The target is DUF2267 domain-containing protein, from Archangiaceae.

Target sequence: MSLKISREQMQAMVQNSEAMFLTALERLVRSEHAAVVADLPAELLQEMLRQACAAAKRYGMADPPDIAGFVMLMFEFGPQFHEHPAIHAVLTETSLPAHQRLQAVARNTAEPVWRAVEATLHKQRWFEGD

Starting nanobody, numbered sequentially along the chain: DVQLVESGGGVVQPGGSLRLSCVASGYIRLFSELGWYRQAPGKEREKVAHINKSDTAYYADSAKGRFTISRDESKNTVYLQMNSLRPEDTAAYYCRASMPFMDLGYWGQGTLVTVSS

The two are predicted to dock like this:
């Protein structure tokens, strides 16, 4: 069977899904991380969410819950949390599905690693090309 | 792996107070919900209180006004302050931490609270 969807129709469907997902993510972040985002203009927060989703996708995350989990970690521990060597090693273990890699980060990353990442929050960058 | 260890249970007279502690081996800022549950003999486990990442707390009706949930990130610990204790508060109390997006949830082994004359 060949489902004939025009390229324009497919792109509109993807864009509409992305906009709905980003709206849901914004609500979640404003609920769970209110203090972090309270003073941010809505347009800036939306761009931060696009960057966060892009980062999750670069690690091979495709399902909305996995992307949301990754995004929530970025708002909790910073946009570059995934760059810590101990965390990066787990996130790049491609023999595991993305969901299992996220679980392993949460399950197996020691408290001192998280505190070390937290200590760098003020130095972390949301956007490339500062 | 994450482990939760409760302490602070004991025997206390009605009207007394106890403070329960739950120390985590993982960083408590990871969890979307941190909470306390209890199970009395012959009864189902029930939620007593939980706290979210924004420090918003929920309390069961039986606990409102008497119990306070809090956390101390520097000590990686969740607390339940229990005041005006009643015999019906007698139960094993369990700490819970969860991250629903990752399908992760952890329970402590429990600490016993007995309220009797």
């Amino acid at each position: 069977m060949s489902l004939k969807i025009s390229r324009e129709q497919m792109q509109a469907m993807v864009q509409n899904s992305e906009a709905m997902f980003l709206t849901a993510l914004e609500r979640l972040v404003r609920s769970e991380h209110a203090a972090v985002v309270a003073d941010l203009p809505a347009e800036l927060l939306q761009e931060m969410l696009r960057q966060a989703c892009a980062a999750a996708k670069r690690y091979g995350m495709a399902d909305p819950p996995d992307i949301a989990g990754f995004v929530m970690l970025m708002f909790e521990f910073g946009p570059q949390f995934h760059e810590h060597p101990a965390i990066h090693a787990v996130l790049t273990e491609t023999s595991l599905p993305a969901h299992q890699r996220l679980q392993a980060v949460a399950r197996n990353t020691a408290e001192p690693v998280w505190r070390a990442v937290e200590a760098t929050l003020h130095k972390q960058r949301w956007f490339e090309g500062d | 792996d994450v482990q939760l260890v409760e302490s602070g249970g004991g025997v206390v007279q009605p009207g007394g107070s106890l403070r329960l502690s739950c120390v985590a081996s993982g960083y408590i800022r990871l969890f979307s919900e941190l909470g306390w549950y209890r199970q009395a003999p012959g009864k189902e486990r029930e939620k007593v209180a939980h706290i979210n990442k924004s420090d918003t707390a929920y309390y069961a009706d039986s606990a409102k006004g008497r119990f306070t949930i809090s956390r101390d990130e520097s000590k990686n610990t969740v607390y339940l302050q229990m005041n005006s204790l009643r015999p019906e508060d007698t139960a094993a109390y369990y700490c819970r931490a969860s991250m629903p997006f990752m399908d992760l949830g952890y329970w402590g082994q429990g600490t016993l609270v007995t309220v009797s004359s």

The structures and binding effects described here are all computed predictions, not laboratory results.

The first mutant carried two changes, Arg29 to Met in CDR1 and Tyr106 to Phe in CDR3. Arg29 formed salt bridges with the target's Glu76 and Glu118, and its side chain hydrogen-bonded to the backbone of Glu76. Tyr106 only grazed the target's Arg107. The result was no clear predicted change, so the template stayed as it was. Met29 kept just light contact with Glu76 and Phe77, while Phe106 now lay against Arg107. The lost charge pairing may have been offset by the added contact at 106, though the pair can't be separated.

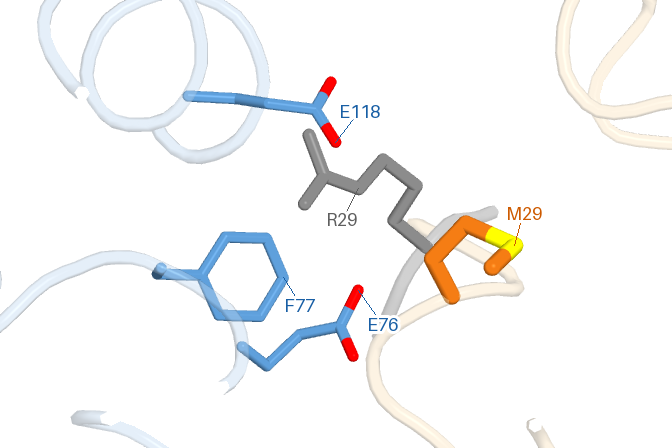
Arg29 to Met, with the old side chain in gray, the new one in orange and the target's Glu76, Phe77 and Glu118 in blue. Each close-up shows one of several predicted models, with close polar atoms joined by dashes; the description keeps to bonds found in a majority of the models.

Next came Tyr27 to Phe and Leu30 to Asp in CDR1, with Phe101 to Pro in CDR3. Tyr27 touched the target's Phe77, Glu111, Trp114 and Arg115 and hydrogen-bonded to Glu118. Leu30 sat against Phe77 and Trp114, and Phe101 against Leu28, Pro65 and Ala68. This mutant showed a large predicted loss, and the template was kept. The model could not place it reliably on the target, so there are no new contacts to read. A likely contributor is the charged Asp30, facing greasy residues.

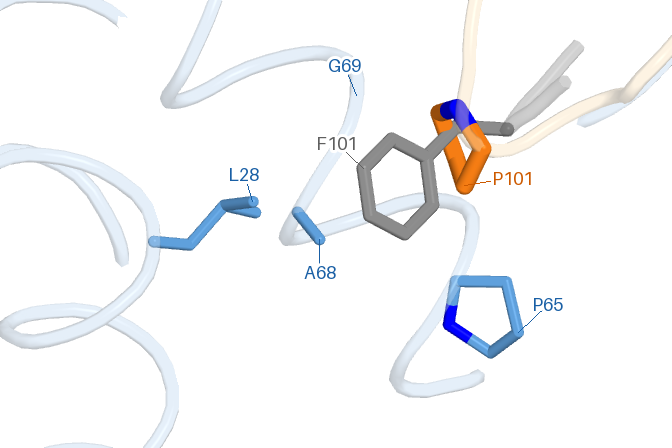
Phe101 to Pro, laid onto the earlier design's pose, near the target's Leu28, Pro65, Ala68 and Gly69.

The third mutant combined Tyr27 to Met with Phe101 to Val, at the same two contact sites just described. Predicted binding was essentially level, and the template did not change. Met27 still covered Phe77, Glu111, Trp114 and Arg115 but lost the hydrogen bond to Glu118. Val101 touched only Pro65, though its backbone now paired with that of the target's Ile5. Both new side chains are greasy, which probably helped them stand in for the aromatic ones.

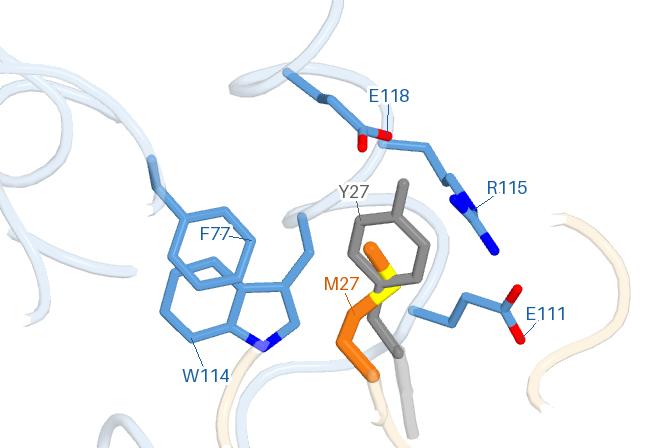
Tyr27 to Met, beside the target's Phe77, Glu111, Trp114, Arg115 and Glu118.

Three changes followed: Leu30 to Phe, Leu104 to Ile and Tyr106 to Glu. In the template, Leu30 met Phe77 and Trp114, Leu104 lay on the target's Gln103 and Arg107, and Tyr106 brushed Arg107. The mutant took a predicted loss and was set aside. Phe30 reached Ala106 as well as its old partners, and Ile104 touched Ala106 and Arg107, but Glu106 made no steady contact. The binder's Asp1 also lost its salt bridge with Arg107, which may account for part of the drop.

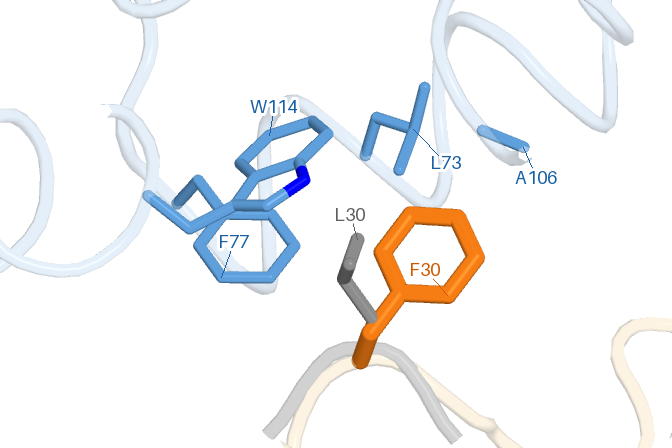
Leu30 to Phe, with the target's Leu73, Phe77, Ala106 and Trp114.

Another mutant paired Tyr27 to Arg with Phe101 to Tyr. Tyr27 had its broad contact around Trp114, and Phe101 its greasy one around Pro65. A predicted loss resulted, leaving the template in place. Arg27 gained salt bridges with Glu111 and Glu118 and still touched Trp114, but gave up Phe77 and Arg115. Tyr101 met Leu28 and Met72 and left Pro65 and Ala68. The new charge pairs apparently did not repay the lost packing.

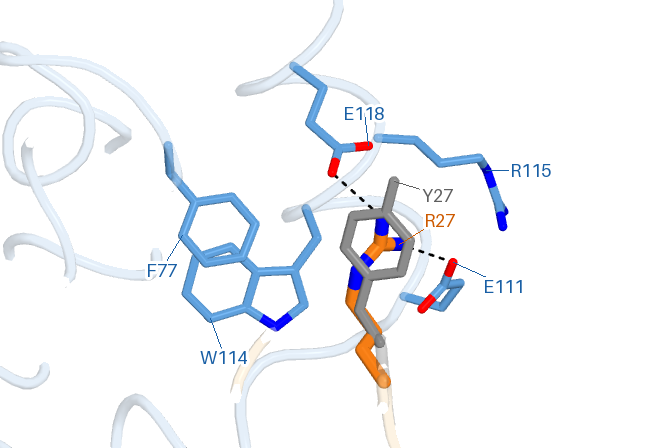
Tyr27 to Arg, among the target's Phe77, Glu111, Trp114, Arg115 and Glu118.

Ser32 to Phe, in CDR1, was then combined with Asp103 to Tyr, in CDR3. Ser32 had only slight contact with the target's Glu32, while Asp103 hydrogen-bonded to His99. Here too the outcome was a predicted loss, and the template carried on. Phe32 settled against Met72, and Tyr103 against Arg7 and His99. Despite the larger contact area, removing an acid from beside basic Arg7 was probably unhelpful.

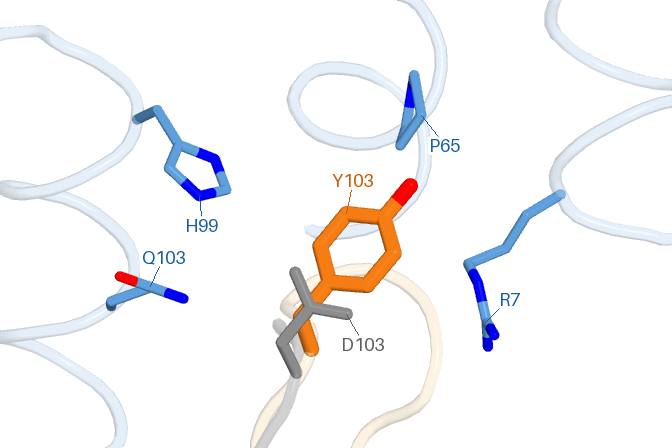
Asp103 to Tyr, near the target's Arg7, Pro65, His99 and Gln103.

Two side chains were trimmed in the next mutant: Leu30 to Ala and Leu104 to Gly. Leu30 covered Phe77 and Trp114, and Leu104 covered Gln103 and Arg107. The template survived a mutant with a large predicted loss, one whose position on the target could not be modelled with confidence. Both changes remove greasy surface, a plausible cause, but neither can be singled out.

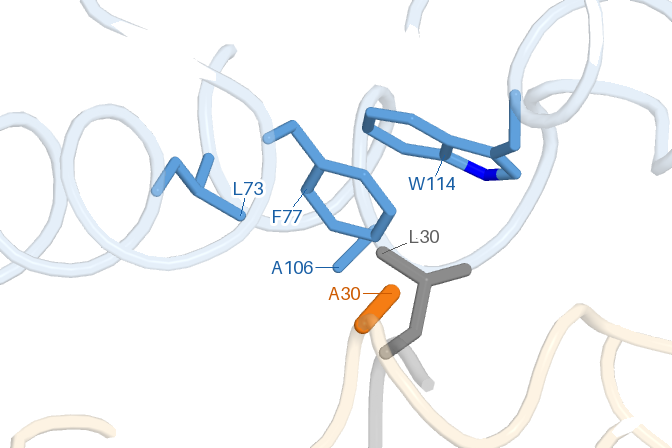
Leu30 to Ala, with the target's Leu73, Phe77, Ala106 and Trp114.

Tyr27 to Gln came together with Ser54 to Lys in CDR2. Beyond Tyr27's contacts, the template had Ser54's side chain hydrogen-bonded to the backbone of the target's Ser31 and Glu32. Predicted binding fell sharply, a large loss, and the template was retained. Again no dependable pose emerged. Gln27 lacks an aromatic ring and Lys54 is far bulkier than serine, so either could have contributed.

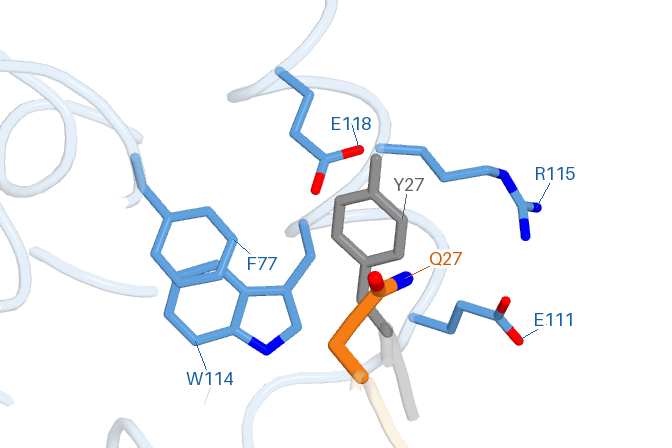
Tyr27 to Gln, beside the target's Phe77, Glu111, Trp114, Arg115 and Glu118.

Tyr27 to Phe was next joined by Leu104 to Pro. The first removes only a hydroxyl; the second replaces a side chain resting on Gln103 and Arg107. This gave a large predicted loss, so the template held. Phe27 kept all its old partners except Glu118, but Pro104 had no steady contact, and Asp103 lost its hydrogen bond to His99. Rigid proline may have disturbed the loop, making it the likelier culprit, though this pairing doesn't prove it.

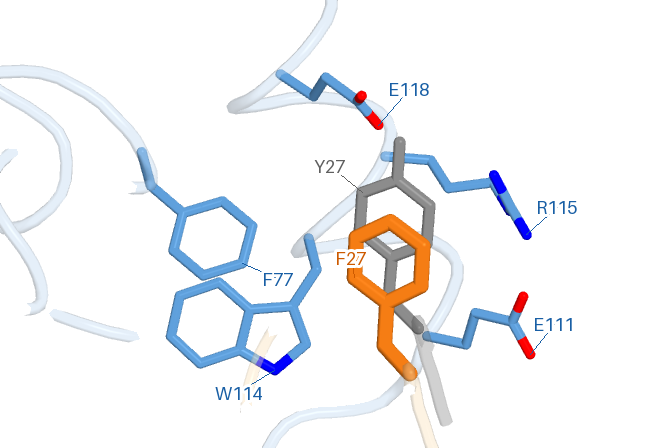
Tyr27 to Phe, with the target's Phe77, Glu111, Trp114, Arg115 and Glu118.

The following mutant changed neighbours in CDR1, Arg29 to Lys and Leu30 to Val. Arg29 was paired with Glu76 and Glu118, and Leu30 lay on Phe77 and Trp114. It brought a predicted gain and became the new template. Lys29 kept both salt bridges but not the hydrogen bond to the backbone of Glu76. Val30 touched Ala106 in addition to Phe77 and Trp114. Each change preserved the character of its site, positive at 29 and greasy at 30, which likely helped.

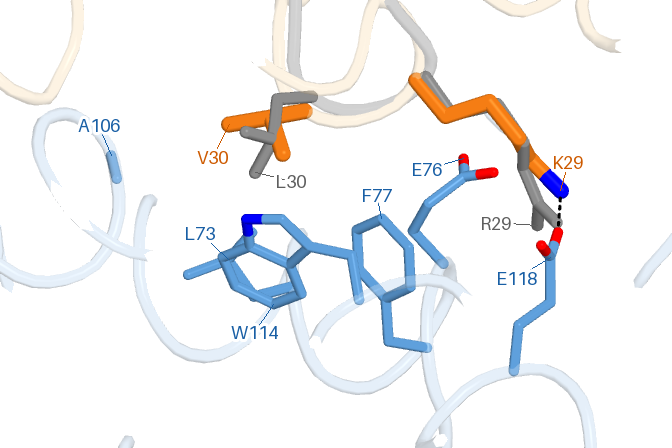
Arg29 to Lys and Leu30 to Val, near the target's Leu73, Glu76, Phe77, Ala106, Trp114 and Glu118.

On that template, three CDR3 changes were made: Pro100 to Thr, Met102 to Leu and Tyr106 to Phe. Pro100 had no steady contact, and Tyr106 only a faint one with Arg107. Met102 had met the target's Gly69, Leu73 and Leu102, with its backbone bonded to Gln103. The outcome was a further predicted gain, and this mutant became the template. Thr100 lightly touched Ile5 and Arg7, Leu102 kept the backbone bond and the target's Leu102, and Phe106 rested on Arg107. These modest shifts don't fully explain the improvement.

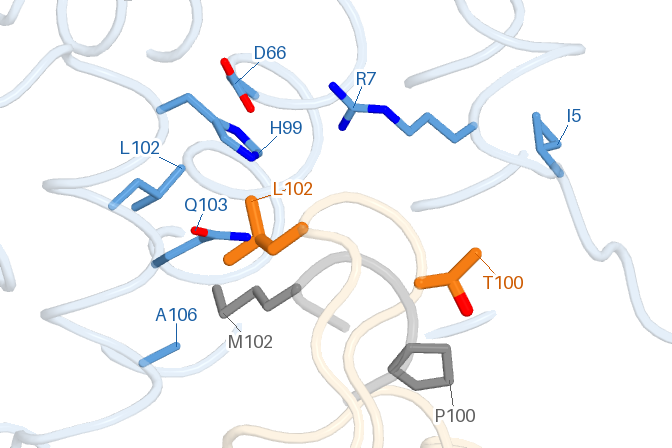
Met102 to Leu and Pro100 to Thr, with the target's Ile5, Arg7, Asp66, His99, Leu102, Gln103 and Ala106.

Lys53 to Ile, in CDR2, was paired with Phe101 to Leu. In the new template, Lys53 touched Glu32 and formed a salt bridge with Glu76. Phe101 reached Ile5, Met10, Leu28, Pro65, Ala68 and Gly69, with its backbone bonded to Arg7. Predicted binding was about even, so the template stayed. Ile53 made only light contacts, while Leu101 kept the backbone bond and Pro65, Ala68 and Gly69. Losing the charge at 53 may have cancelled any benefit from leucine.

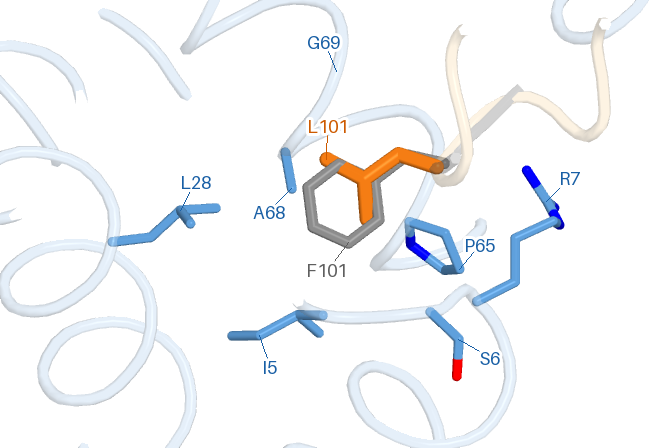
Phe101 to Leu, near the target's Ile5, Ser6, Arg7, Leu28, Pro65, Ala68 and Gly69.

Attention returned to CDR1 with Lys29 to Arg and Val30 to Tyr. Lys29 held salt bridges with Glu76 and Glu118; Val30 sat on Phe77, Ala106 and Trp114. The mutant suffered a large predicted loss, and the template was unchanged. Yet its contacts grew: Arg29 regained the bond to the backbone of Glu76, and Tyr30 added Leu73 and a side-chain hydrogen bond to the backbone of Leu102. Tyrosine may simply be too bulky here, but the contacts don't show it.

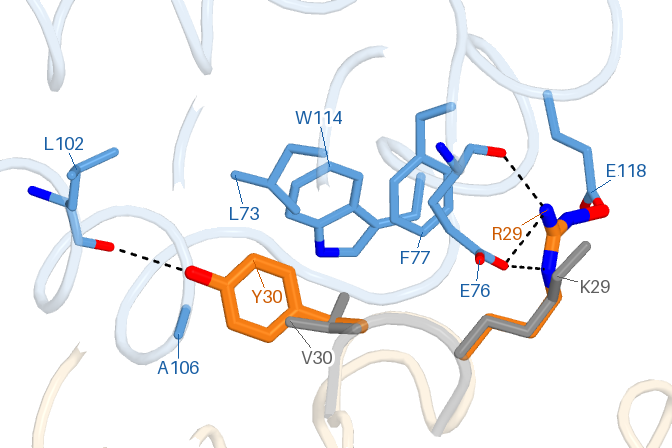
Val30 to Tyr and Lys29 to Arg, with the target's Leu73, Glu76, Phe77, Leu102, Ala106, Trp114 and Glu118.

Val30 to Leu, Thr100 to Ile and Leu102 to Ile formed another triple mutant. Val30 had its three greasy neighbours, Thr100 a light touch on Ile5 and Arg7, and the binder's Leu102 its contact with the target's Leu102. A predicted loss followed, and the template remained. Leu30 no longer met Phe77, Ile100 kept only Arg7, and Ile102 added Gln103. The lost contact with Phe77 is one possible reason.

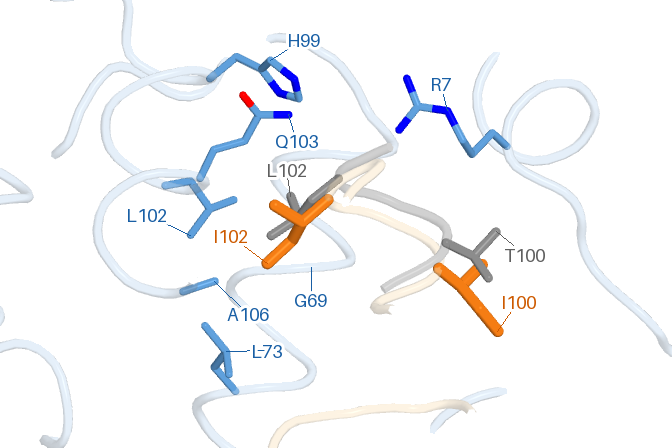
Leu102 to Ile and Thr100 to Ile, near the target's Arg7, Gly69, Leu73, His99, Leu102, Gln103 and Ala106.

Lys53 to Arg was then combined with Phe101 to Leu. Lys53 was paired with Glu76, and Phe101 filled the greasy patch around Pro65. This produced a predicted gain and a new template. Arg53 moved its salt bridge to Glu32 and also touched His33, while Leu101 kept Met10, Pro65, Ala68, Gly69 and the backbone bond to Arg7. The earlier mutant with Leu101 had Ile53 instead, so the difference between them points to a positive charge at 53.

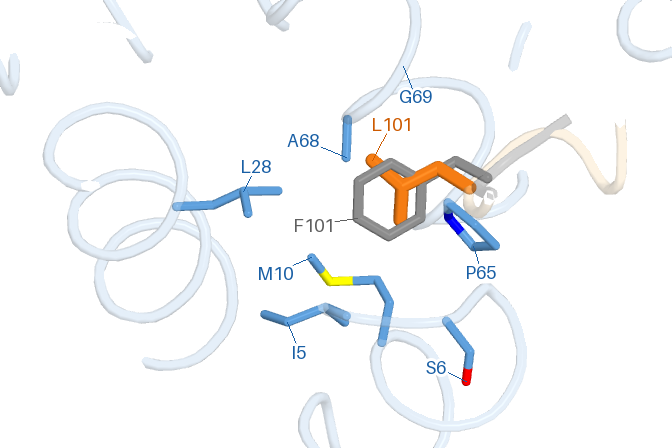
Phe101 to Leu, with the target's Ile5, Ser6, Met10, Leu28, Pro65, Ala68 and Gly69.

That mutant is the best design overall, with a large predicted gain over the starting nanobody.

Final nanobody sequence: DVQLVESGGGVVQPGGSLRLSCVASGYIKVFSELGWYRQAPGKEREKVAHINRSDTAYYADSAKGRFTISRDESKNTVYLQMNSLRPEDTAAYYCRASMTLLDLGFWGQGTLVTVSS

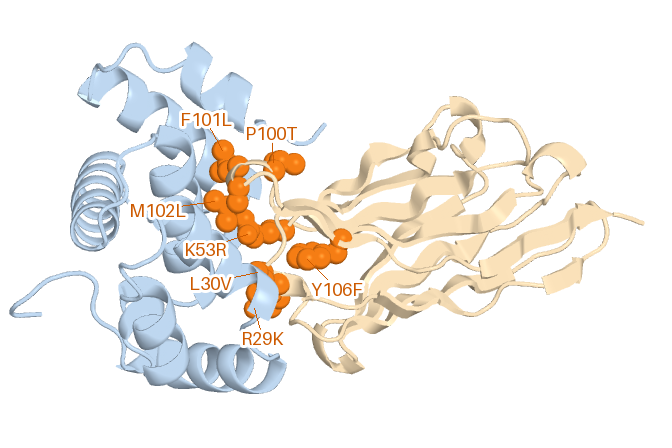
The whole final complex, with the target in pale blue, the nanobody in pale orange and the side chains that differ from the start as orange spheres.

For this target, the predictions favor a greasy CDR1 contact flanked by charge. Position 27 suits tyrosine, which covers Phe77 and Trp114 and bonds to Glu118; methionine was tolerated, while mutants with arginine or glutamine fared worse. Position 30 wants a compact greasy side chain, best as valine; Asp, Ala, Phe and Tyr all appeared in losing mutants, though never alone. Lysine at 29 suits Glu76 and Glu118, but the level result with methionine leaves the need for charge uncertain.

In CDR2, arginine at 53 suits Glu32, and a small serine at 54 can bond to the target's backbone. In CDR3, position 101 favors a greasy side chain, with leucine in the best design, and 102 also suits leucine. Asp103 can pair with Arg7, and Phe106 rests on Arg107. It seems wise to keep Leu104, since mutants with Ile, Gly or Pro there all lost, and to avoid acids at 30 and 106. Because most changes came in combinations, these are leanings rather than rules.